# Substitutions at a mixed greasy and charged face of a LytTR domain

The target is the DNA-binding domain of a LytTR family transcriptional regulator from Paenibacillaceae, a family whose members bind DNA to control bacterial genes. Structures and outcomes alike are computed here, not measured in any experiment.

Target sequence: MRLQILGLKVSGRTGDNSDFKWIDLDDVNYINLYRPSKSAEQIPVYHTSGGDFIPVLTLKDLSQALKPHGFIRMEKSTIVNRNRIKARKCSRTEIKIEFVDSCELSVSRRSRIK

The binder is a small helical protein of 89 residues.

Starting binder sequence: GEEEKYKKALKKFKKEMRKIHKERLKEFQRLEKDGFLTKKEFEKFKKELLKMFKKAYKAFLKLNGKNFDFFLYLISNDDEDFDDDFDEQ

In silico complex, binder last:
């Protein structure tokens, strides 16, 4: 059984059915929230070695579905694939994560936010 | 007993399916209305969401509602598995 997540390309879209792709779970670095328009509602985005995709599932459902597969919540709105972390560095204001494909993610670290 | 457990599991499955369908359809409809999605992309999304639910429902029926992991079938591509579930072992 292949573990894959259906997603819509964030960029490079033709505007038709080909913009949807099944993404291997093992290619996903992290998931966070993205604000696609002035509507102000945030949606989850998969950040993968093959680009960024909007999932069919909500962040809540993704968190439940992906937890057994090495995905951990780093913040309220960010899920990280531990299996793809190459390095992490903590500073006073942020945690910086480097993934195996050299993709980087910074997660906020505020002293007054515990 | 068993029949009551099955009916309860089916009710829970349908409730989860409707909830996810409603939430995702509303969100993607908003994205289409705001111009982030084309109408073709929105129609494809609707078709794919329905296919995912049909897959989950087929799996629920094959397992007779027992040990059903709803979220597993939402993250599985079934192009390799859909007929093999009827096979022995």
């Amino acid at each position: 059984m292949r573990l894959q997540i259906l997603g819509l390309k964030v960029s490079g879209r033709t505007g038709d059915n080909s913009d949807f792709k099944w993404i291997d779970l093992d290619d996903v670095n992290y998931i966070n929230l993205y604000r696609p328009s002035k509507s102000a509602e945030q949606i989850p985005v998969y950040h993968t070695s093959g680009g960024d995709f909007i999932p069919v599932l909500t962040l809540k459902d993704l968190s439940q579905a992906l937890k057994p597969h090495g995905f951990i919540r780093m913040e309220k709105s960010t899920i990280v694939n531990r299996n793809r972390i190459k390095a992490r560095k903590c500073s006073r204001t942020e945690i910086k994560i480097e993934f195996v494909d050299s993709c980087e993610l910074s997660v906020s670290r505020r002293s007054r936010i515990k | 007993g068993e029949e009551e457990k099955y009916k309860k599991a089916l009710k829970k499955f349908k409730k989860e399916m409707r909830k996810i369908h409603k939430e995702r359809l509303k969100e993607f409809q908003r994205l289409e209305k705001d111009g982030f999605l084309t109408k073709k992309e929105f129609e494809k999304f609707k078709k794919e969401l329905l296919k995912m639910f049909k897959k989950a429902y087929k799996a629920f029926l094959k397992l007779n509602g027992k040990n059903f992991d709803f979220f597993l079938y939402l993250i599985s591509n079934d192009d390799e598995d859909f007929d093999d579930d009827f096979d022995e072992q």

The site poses a mixed chemical problem. Target residues I43, I54, V56 and L57 offer greasy surface that a binder can cover, but charged target residues, R13, D19, E41 and D61, lie among and around them. A binder must therefore bury carbon against some parts of the site and answer charge at others. In the starting model, helix 1, helix 2 and the loops of the binder share this work. Each variant below is compared with the template, the best design so far.

## L74R

The first substitution replaces a loop leucine of the binder, L74, with arginine. In the template, L74 packs against target L57, a contact between two greasy side chains.

If the binder undergoes L74R, its complex with the target is predicted to form less readily, and the template stays as it was. The model gives R74 no dependable placement, so its new contacts cannot be read. A likely reason is that a charged side chain is a poor partner for target L57.

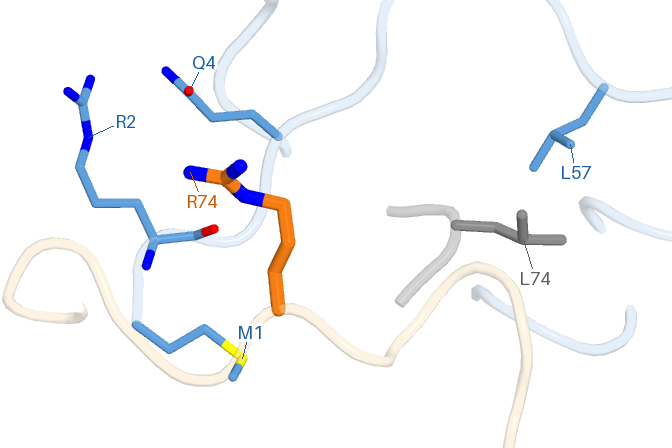
Close-up of L74R laid onto the earlier design's pose, with target residues M1, R2, Q4 and L57; the old side chain is gray, the new one orange and the target blue. Dashes in these pictures mark polar contacts in a single prediction; some don't hold up in repeat predictions, and the text doesn't count them.

## I75L

The neighboring loop residue of the binder, I75, becomes leucine. I75 shares a backbone-to-backbone hydrogen bond with target Q4 and packs on target A65.

For the I75L variant, the interface with the target is predicted to bind about as well as before, and the template is kept. L75 retains the backbone bond and packs on target I5 instead of A65. The two side chains are equally greasy and similar in size, which probably explains the small effect.

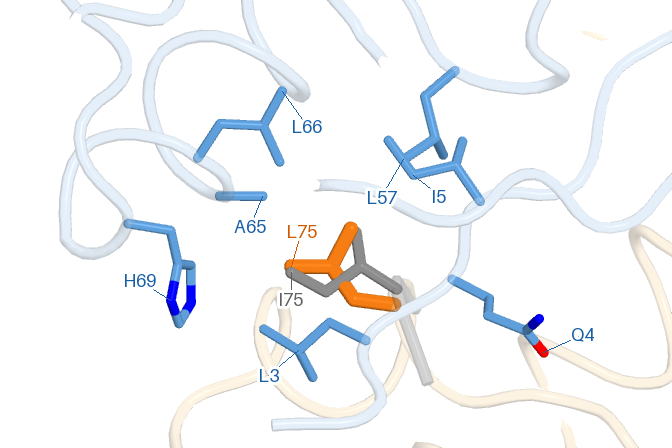
Close-up of I75L, with target residues L3, Q4, I5, L57, A65, L66 and H69.

## R30K + F36Y + N77K

Three binder residues change together. R30, in helix 1, forms a salt bridge with target E41. F36, in the loop between helices 1 and 2, packs on target R13, Y34, P36 and I54, while its backbone hydrogen-bonds to R13. N77, in the last loop, hydrogen-bonds to target Q4 and packs on Q4 and W22.

Taken together, these substitutions may well let the variant bind the target more tightly than the template, by a plain margin in the predictions. The variant becomes the new template. K30 keeps the salt bridge, Y36 keeps the backbone bond and most of its packing but leaves target Y34, and K77 still packs on Q4 and W22 without the earlier hydrogen bond. These contacts do not explain the gain, nor do they show which substitution brings it.

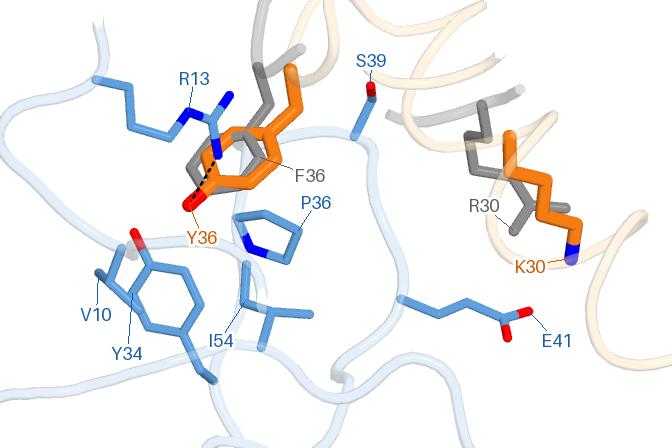
Close-up of F36Y and R30K, with target residues V10, R13, Y34, P36, S39, E41 and I54.

## R24H

R24, in helix 1 of the binder, becomes histidine. The arginine side chain hydrogen-bonds to the backbone of target V56 and packs on V56 and L57, so it serves both polar and greasy neighbors.

R24H likely disfavors complex formation, and the predicted loss is large. The template is unchanged. No reliable position emerges for H24. Histidine is shorter than arginine, and may not be able to replace both kinds of contact.

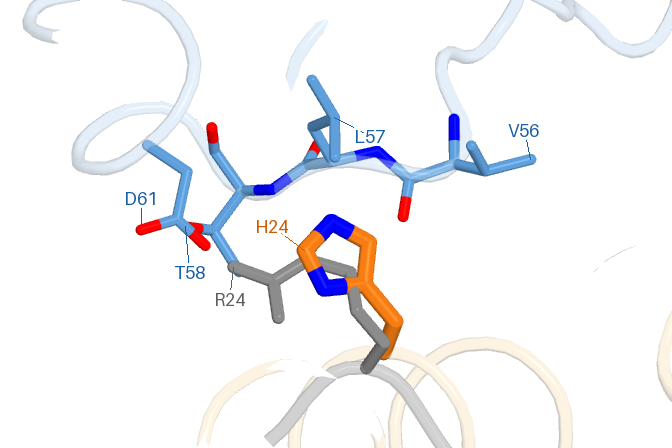
Close-up of R24H laid onto the earlier design's pose, with target residues V56, L57, T58 and D61.

## F28D

One turn further along helix 1, binder F28 becomes aspartate. The phenylalanine packs on target I54.

If the binder undergoes F28D, its complex with the target is expected to form far less readily, so the template stands. The model does not settle on a pose for D28. The likely cause is charge: aspartate brings a negative group to a place where a greasy ring had met a greasy target residue.

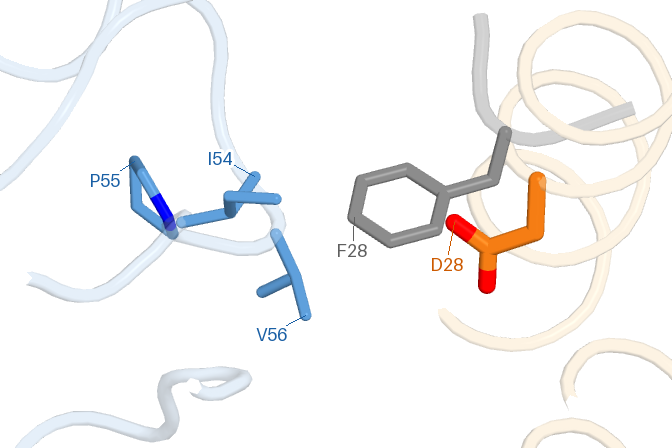
Close-up of F28D, with target residues I54, P55 and V56.

## E41A

In helix 2, binder E41 becomes alanine. The glutamate forms a salt bridge with target R13 and packs on target L8, G15, D16 and F20. It also lies near target D19, which carries the same charge.

For the E41A variant, the interface with the target is predicted to bind much worse, and the template is retained. A41 has no trustworthy placement in the model. Alanine has no charge to offer target R13, and the loss of that salt bridge probably outweighs any relief from the like charge of D19.

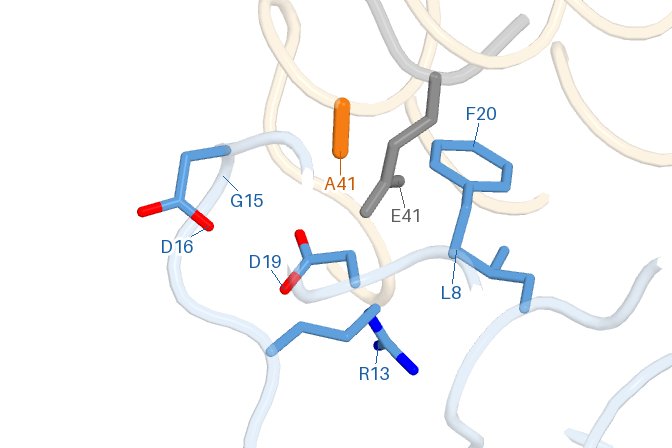
Close-up of E41A, with target residues L8, R13, G15, D16, D19 and F20.

## R24N + K44R

Two binder residues change here. R24, in helix 1, becomes asparagine; its side chain hydrogen-bonds to the backbone of target V56 and packs on V56 and L57. K44, in helix 2, becomes arginine; it packs on target N17 and F20.

Taken together, R24N and K44R may well make the variant bind the target far less tightly than the template, according to the predictions. The template is not replaced. Neither N24 nor R44 is placed with any certainty. Asparagine is much shorter than arginine, which may cost the contacts of R24, but the share of K44R in the loss remains unknown.

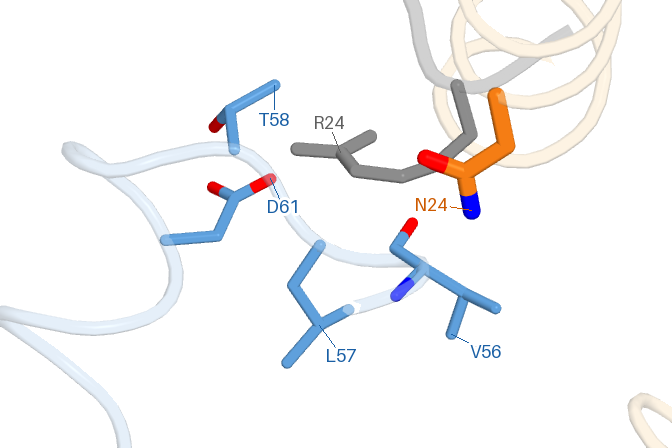
Close-up of R24N laid onto the earlier design's pose, with target residues V56, L57, T58 and D61.

## E41D + D79E

Binder E41 becomes aspartate, and D79, in helix 3, becomes glutamate. Both substitutions preserve negative charge while altering side-chain length. E41 holds the salt bridge with target R13 and the packing described above; D79 forms a salt bridge with target R2.

E41D + D79E likely disfavors complex formation strongly in the computed comparison, and the template is carried on. The model gives no firm contacts for either new residue. Since charge is conserved at both positions, side-chain length may matter, although the pair does not reveal at which position.

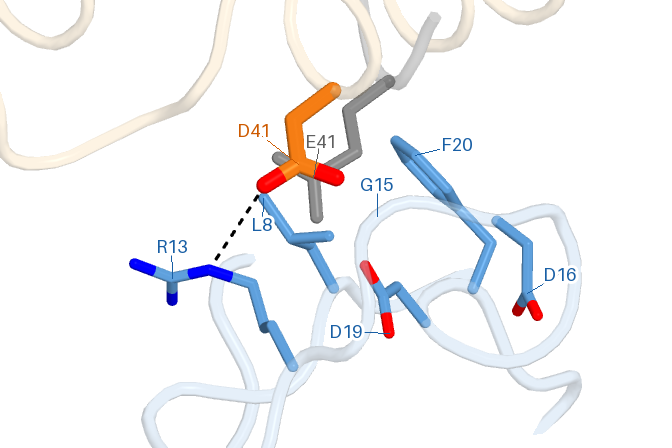
Close-up of E41D, with target residues L8, R13, G15, D16, D19 and F20.

## F45P

F45, in helix 2 of the binder, becomes proline. The phenylalanine packs on target F20 and V56.

If the binder undergoes F45P, its complex with the target is predicted to form less readily, and the template remains in use. The position of P45 is too uncertain to interpret. Proline tends to disrupt helices and is smaller than phenylalanine, so both the helix and the greasy contact may suffer.

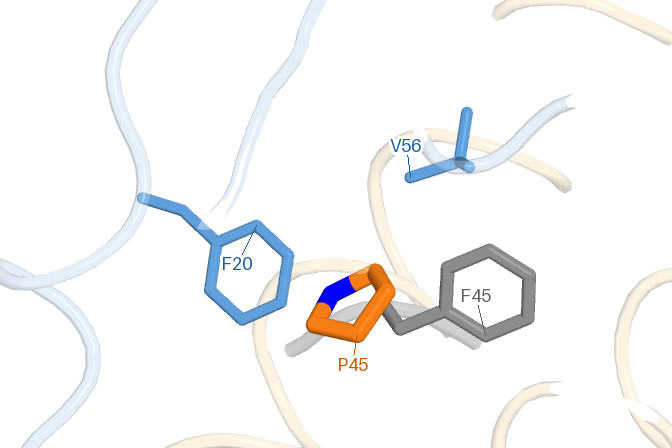
Close-up of F45P, with target residues F20 and V56.

## F71Y

F71, in a loop of the binder, becomes tyrosine. The phenylalanine packs on target Q64 and A65. The substitution keeps an aromatic ring and adds a hydroxyl group.

For the F71Y variant, the interface with the target is predicted to bind much better, and the variant becomes the new template. Y71 still packs on Q64 and A65, and now also packs on and hydrogen-bonds to target D61. The added hydroxyl probably helps by giving this acidic residue a polar partner. Small shifts appear elsewhere: binder I20, R24 and F45 gain contacts with target D61, P44 and L8 respectively, while binder K44 loses its packing on N17.

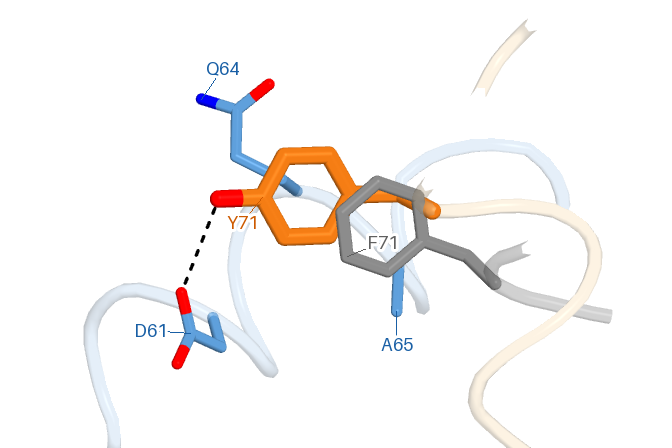
Close-up of F71Y, with target residues D61, Q64 and A65.

## E23D + S76G

E23, in helix 1 of the binder, becomes aspartate, and S76, in the last loop, becomes glycine. E23 has no lasting contact with the target in the current template. S76 only grazes target L3, Q4 and W22.

Taken together, E23D and S76G may well let the variant bind the target more tightly than the template, a plain predicted improvement. The variant is carried forward. D23 still lacks a lasting contact, and G76 touches the same three residues as lightly as before. Binder K19 no longer sits near target K60, which has the same charge. That may help, but the contacts do not separate the effects of the two substitutions.

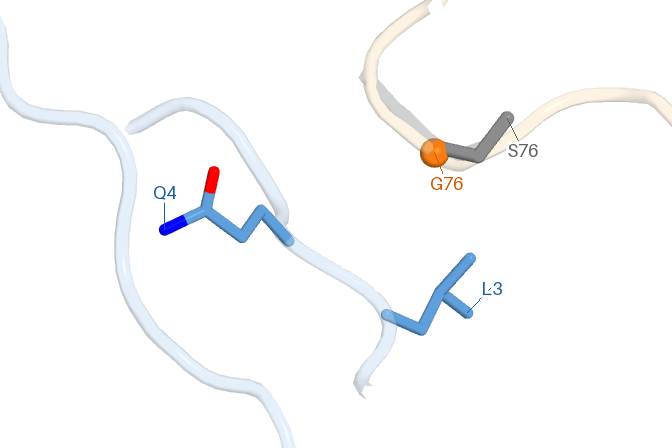
Close-up of S76G, with target residues L3 and Q4.

## K40Q + I75L

K40, in helix 2 of the binder, becomes glutamine, while I75 again becomes leucine, now in the improved template. K40 packs on target D16, and I75 packs on target L3 and L66.

K40Q + I75L likely leaves complex formation about unaffected in the predictions, so the template does not change. Q40 packs on D16 and N17 and hydrogen-bonds to the backbone of N17. L75 keeps L3 and L66 and adds I5 and A65. The extra contacts bring no visible benefit, and their number alone does not explain the result.

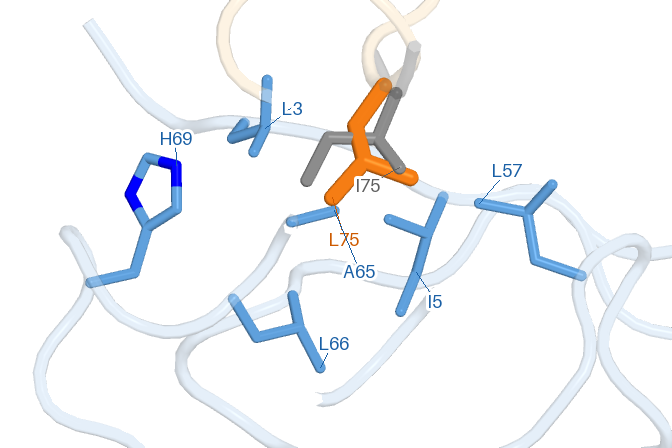
Close-up of I75L, with target residues L3, I5, L57, A65, L66 and H69.

## Y71K

Binder Y71 becomes lysine. The tyrosine hydrogen-bonds to target D61 and packs on D61, Q64 and A65. Lysine exchanges the aromatic ring for a flexible chain with a positive charge.

If the binder undergoes Y71K, its complex with the target is predicted to form less readily, and Y71 stays in the template. K71 forms a salt bridge with D61 and a hydrogen bond with Q64, but no longer packs on A65. The charge suits D61, yet it seems not to make up for the lost aromatic packing.

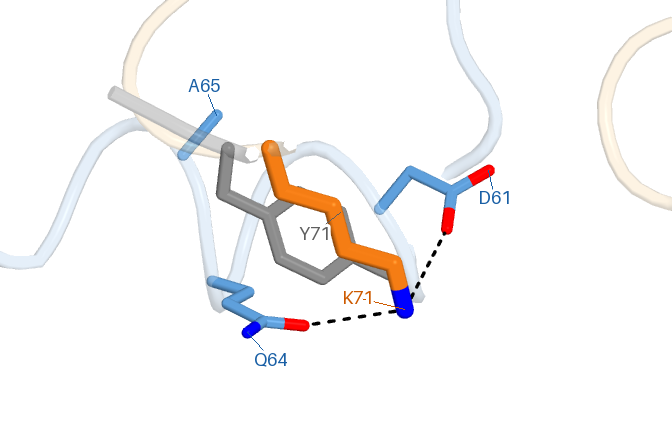
Close-up of Y71K, with target residues D61, Q64 and A65.

## I20Y + M52I + I75W

Three binder residues change at once. I20, in helix 1, packs on target D61. M52, in helix 2, packs on target V56 and L57. I75, in the last loop, packs on target L3 and L66.

For the I20Y + M52I + I75W variant, the interface with the target is predicted to bind far worse, and the template is kept. Y20 gains a hydrogen bond to D61, and W75 adds contacts with I5 and A65. I52, however, only grazes V56 and L57, and binder R24 and L31 lose some of their packing. The shorter I52 may contribute to the loss, but the three effects cannot be separated.

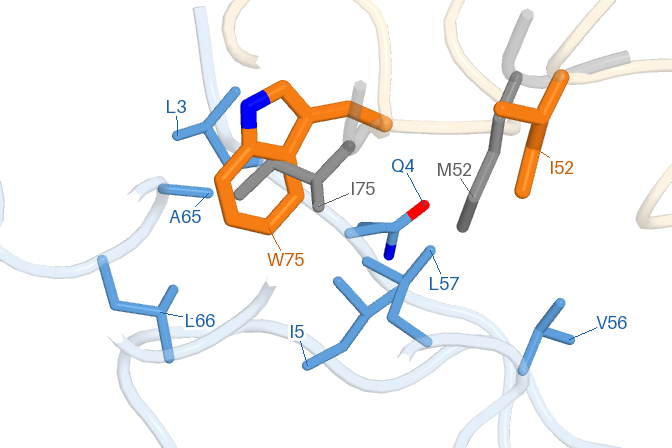
Close-up of I75W and M52I, with target residues L3, Q4, I5, V56, L57, A65 and L66.

## K30N + K77V

K30, in helix 1 of the binder, becomes asparagine, and K77, in the last loop, becomes valine. K30 forms a salt bridge with target E41 and packs on it. K77 shares a backbone-to-backbone hydrogen bond with target Q4 and packs on W22.

Taken together, K30N and K77V may well make the variant bind the target far less tightly than the template, as the predictions have it. The template is unaltered. N30 has no lasting contact, and V77 has only slight ones with Q4 and W22. The loss of positive charge opposite target E41 is a plausible factor, though K77V may share the blame.

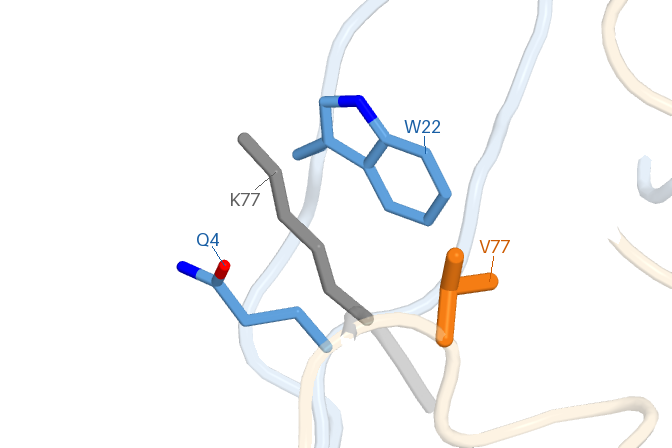
Close-up of K77V, with target residues Q4 and W22.

## K40Q

K40Q now stands without a companion. As before, the lysine in helix 2 of the binder packs on target D16.

K40Q likely leaves complex formation about unaffected, by prediction, and lysine remains in the template. Q40 packs on D16 and N17 and hydrogen-bonds to the backbone of N17. This polar contact may simply offset the loss of a positive charge near D16.

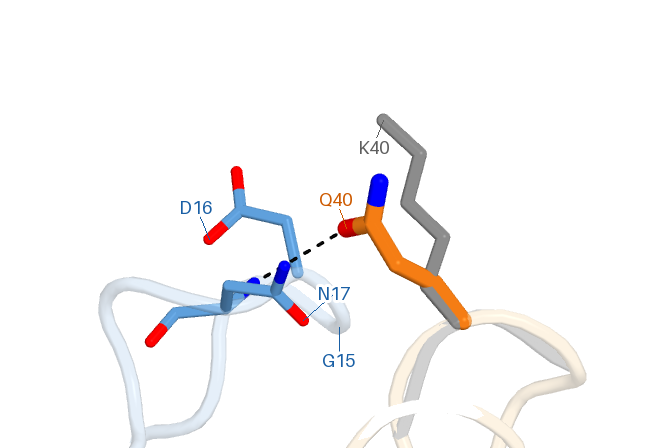
Close-up of K40Q, with target residues G15, D16 and N17.

## E4L + Y71K

Binder E4, in helix 1, becomes leucine, and Y71 again becomes lysine. E4 has no lasting contact with the target, whereas Y71 has the hydrogen bond to D61 and the packing on D61, Q64 and A65.

If the binder undergoes E4L + Y71K, its complex with the target is expected to form much less readily, so the template stays. K71 keeps only D61, through packing and a salt bridge, and L4 still makes no lasting contact. Packing also weakens at binder R24, F28 and F45. The lost aromatic contacts again offer a likely partial reason; the contribution of E4L is unclear.

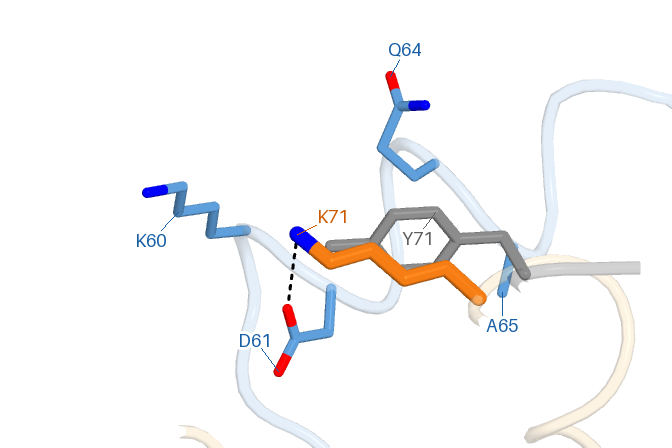
Close-up of Y71K, with target residues K60, D61, Q64 and A65.

## The resulting design and what the site favors

The best design overall is the E23D + S76G variant, which also carries R30K, F36Y, N77K and F71Y. It is predicted to bind far better than the starting design.

Final binder sequence: GEEEKYKKALKKFKKEMRKIHKDRLKEFQKLEKDGYLTKKEFEKFKKELLKMFKKAYKAFLKLNGKNFDFYLYLIGKDDEDFDDDFDEQ

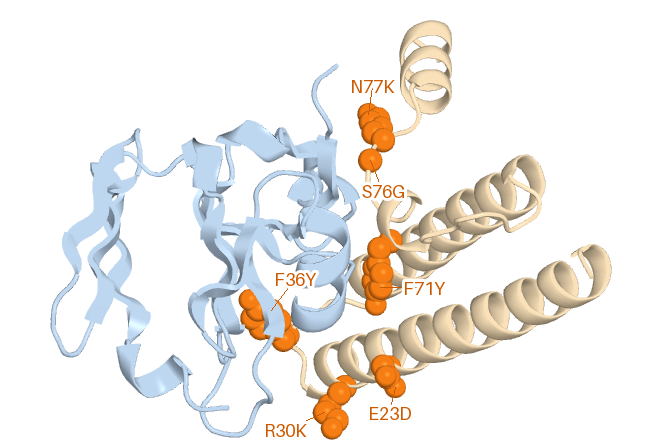
The whole final complex, with the target pale blue, the binder pale orange and the side chains that differ from the start shown as orange spheres.

The predictions favor a binder that matches this target's greasy and charged patches separately. Along helix 1, position 24 favors a long arginine that can reach the backbone near target V56 while packing beside it; histidine is predicted to fail there, and asparagine does so in company with K44R. Position 28 favors a greasy aromatic ring and disfavors negative charge. At position 30, a positive side chain suits target E41, and both arginine and lysine form the salt bridge; asparagine does not, though its cost is tested only alongside K77V.

In helix 2, position 41 favors glutamate, which pairs with target R13. Alanine is strongly disfavored, and aspartate may be too short, although D79E clouds that case. Position 45 favors phenylalanine over proline. Position 40 is tolerant, with lysine and glutamine predicted to serve about equally well.

In the loops, position 71 gives the clearest lesson: tyrosine combines aromatic packing with a hydrogen bond to target D61, and is favored over both phenylalanine and lysine. Position 74 favors greasy leucine over arginine. Position 75 accepts isoleucine or leucine, while tryptophan is untested by itself.

What to avoid, then, is charge placed against greasy target residues, short replacements for long side chains that reach a polar partner, and the assumption that a new salt bridge or a few added contacts must improve binding.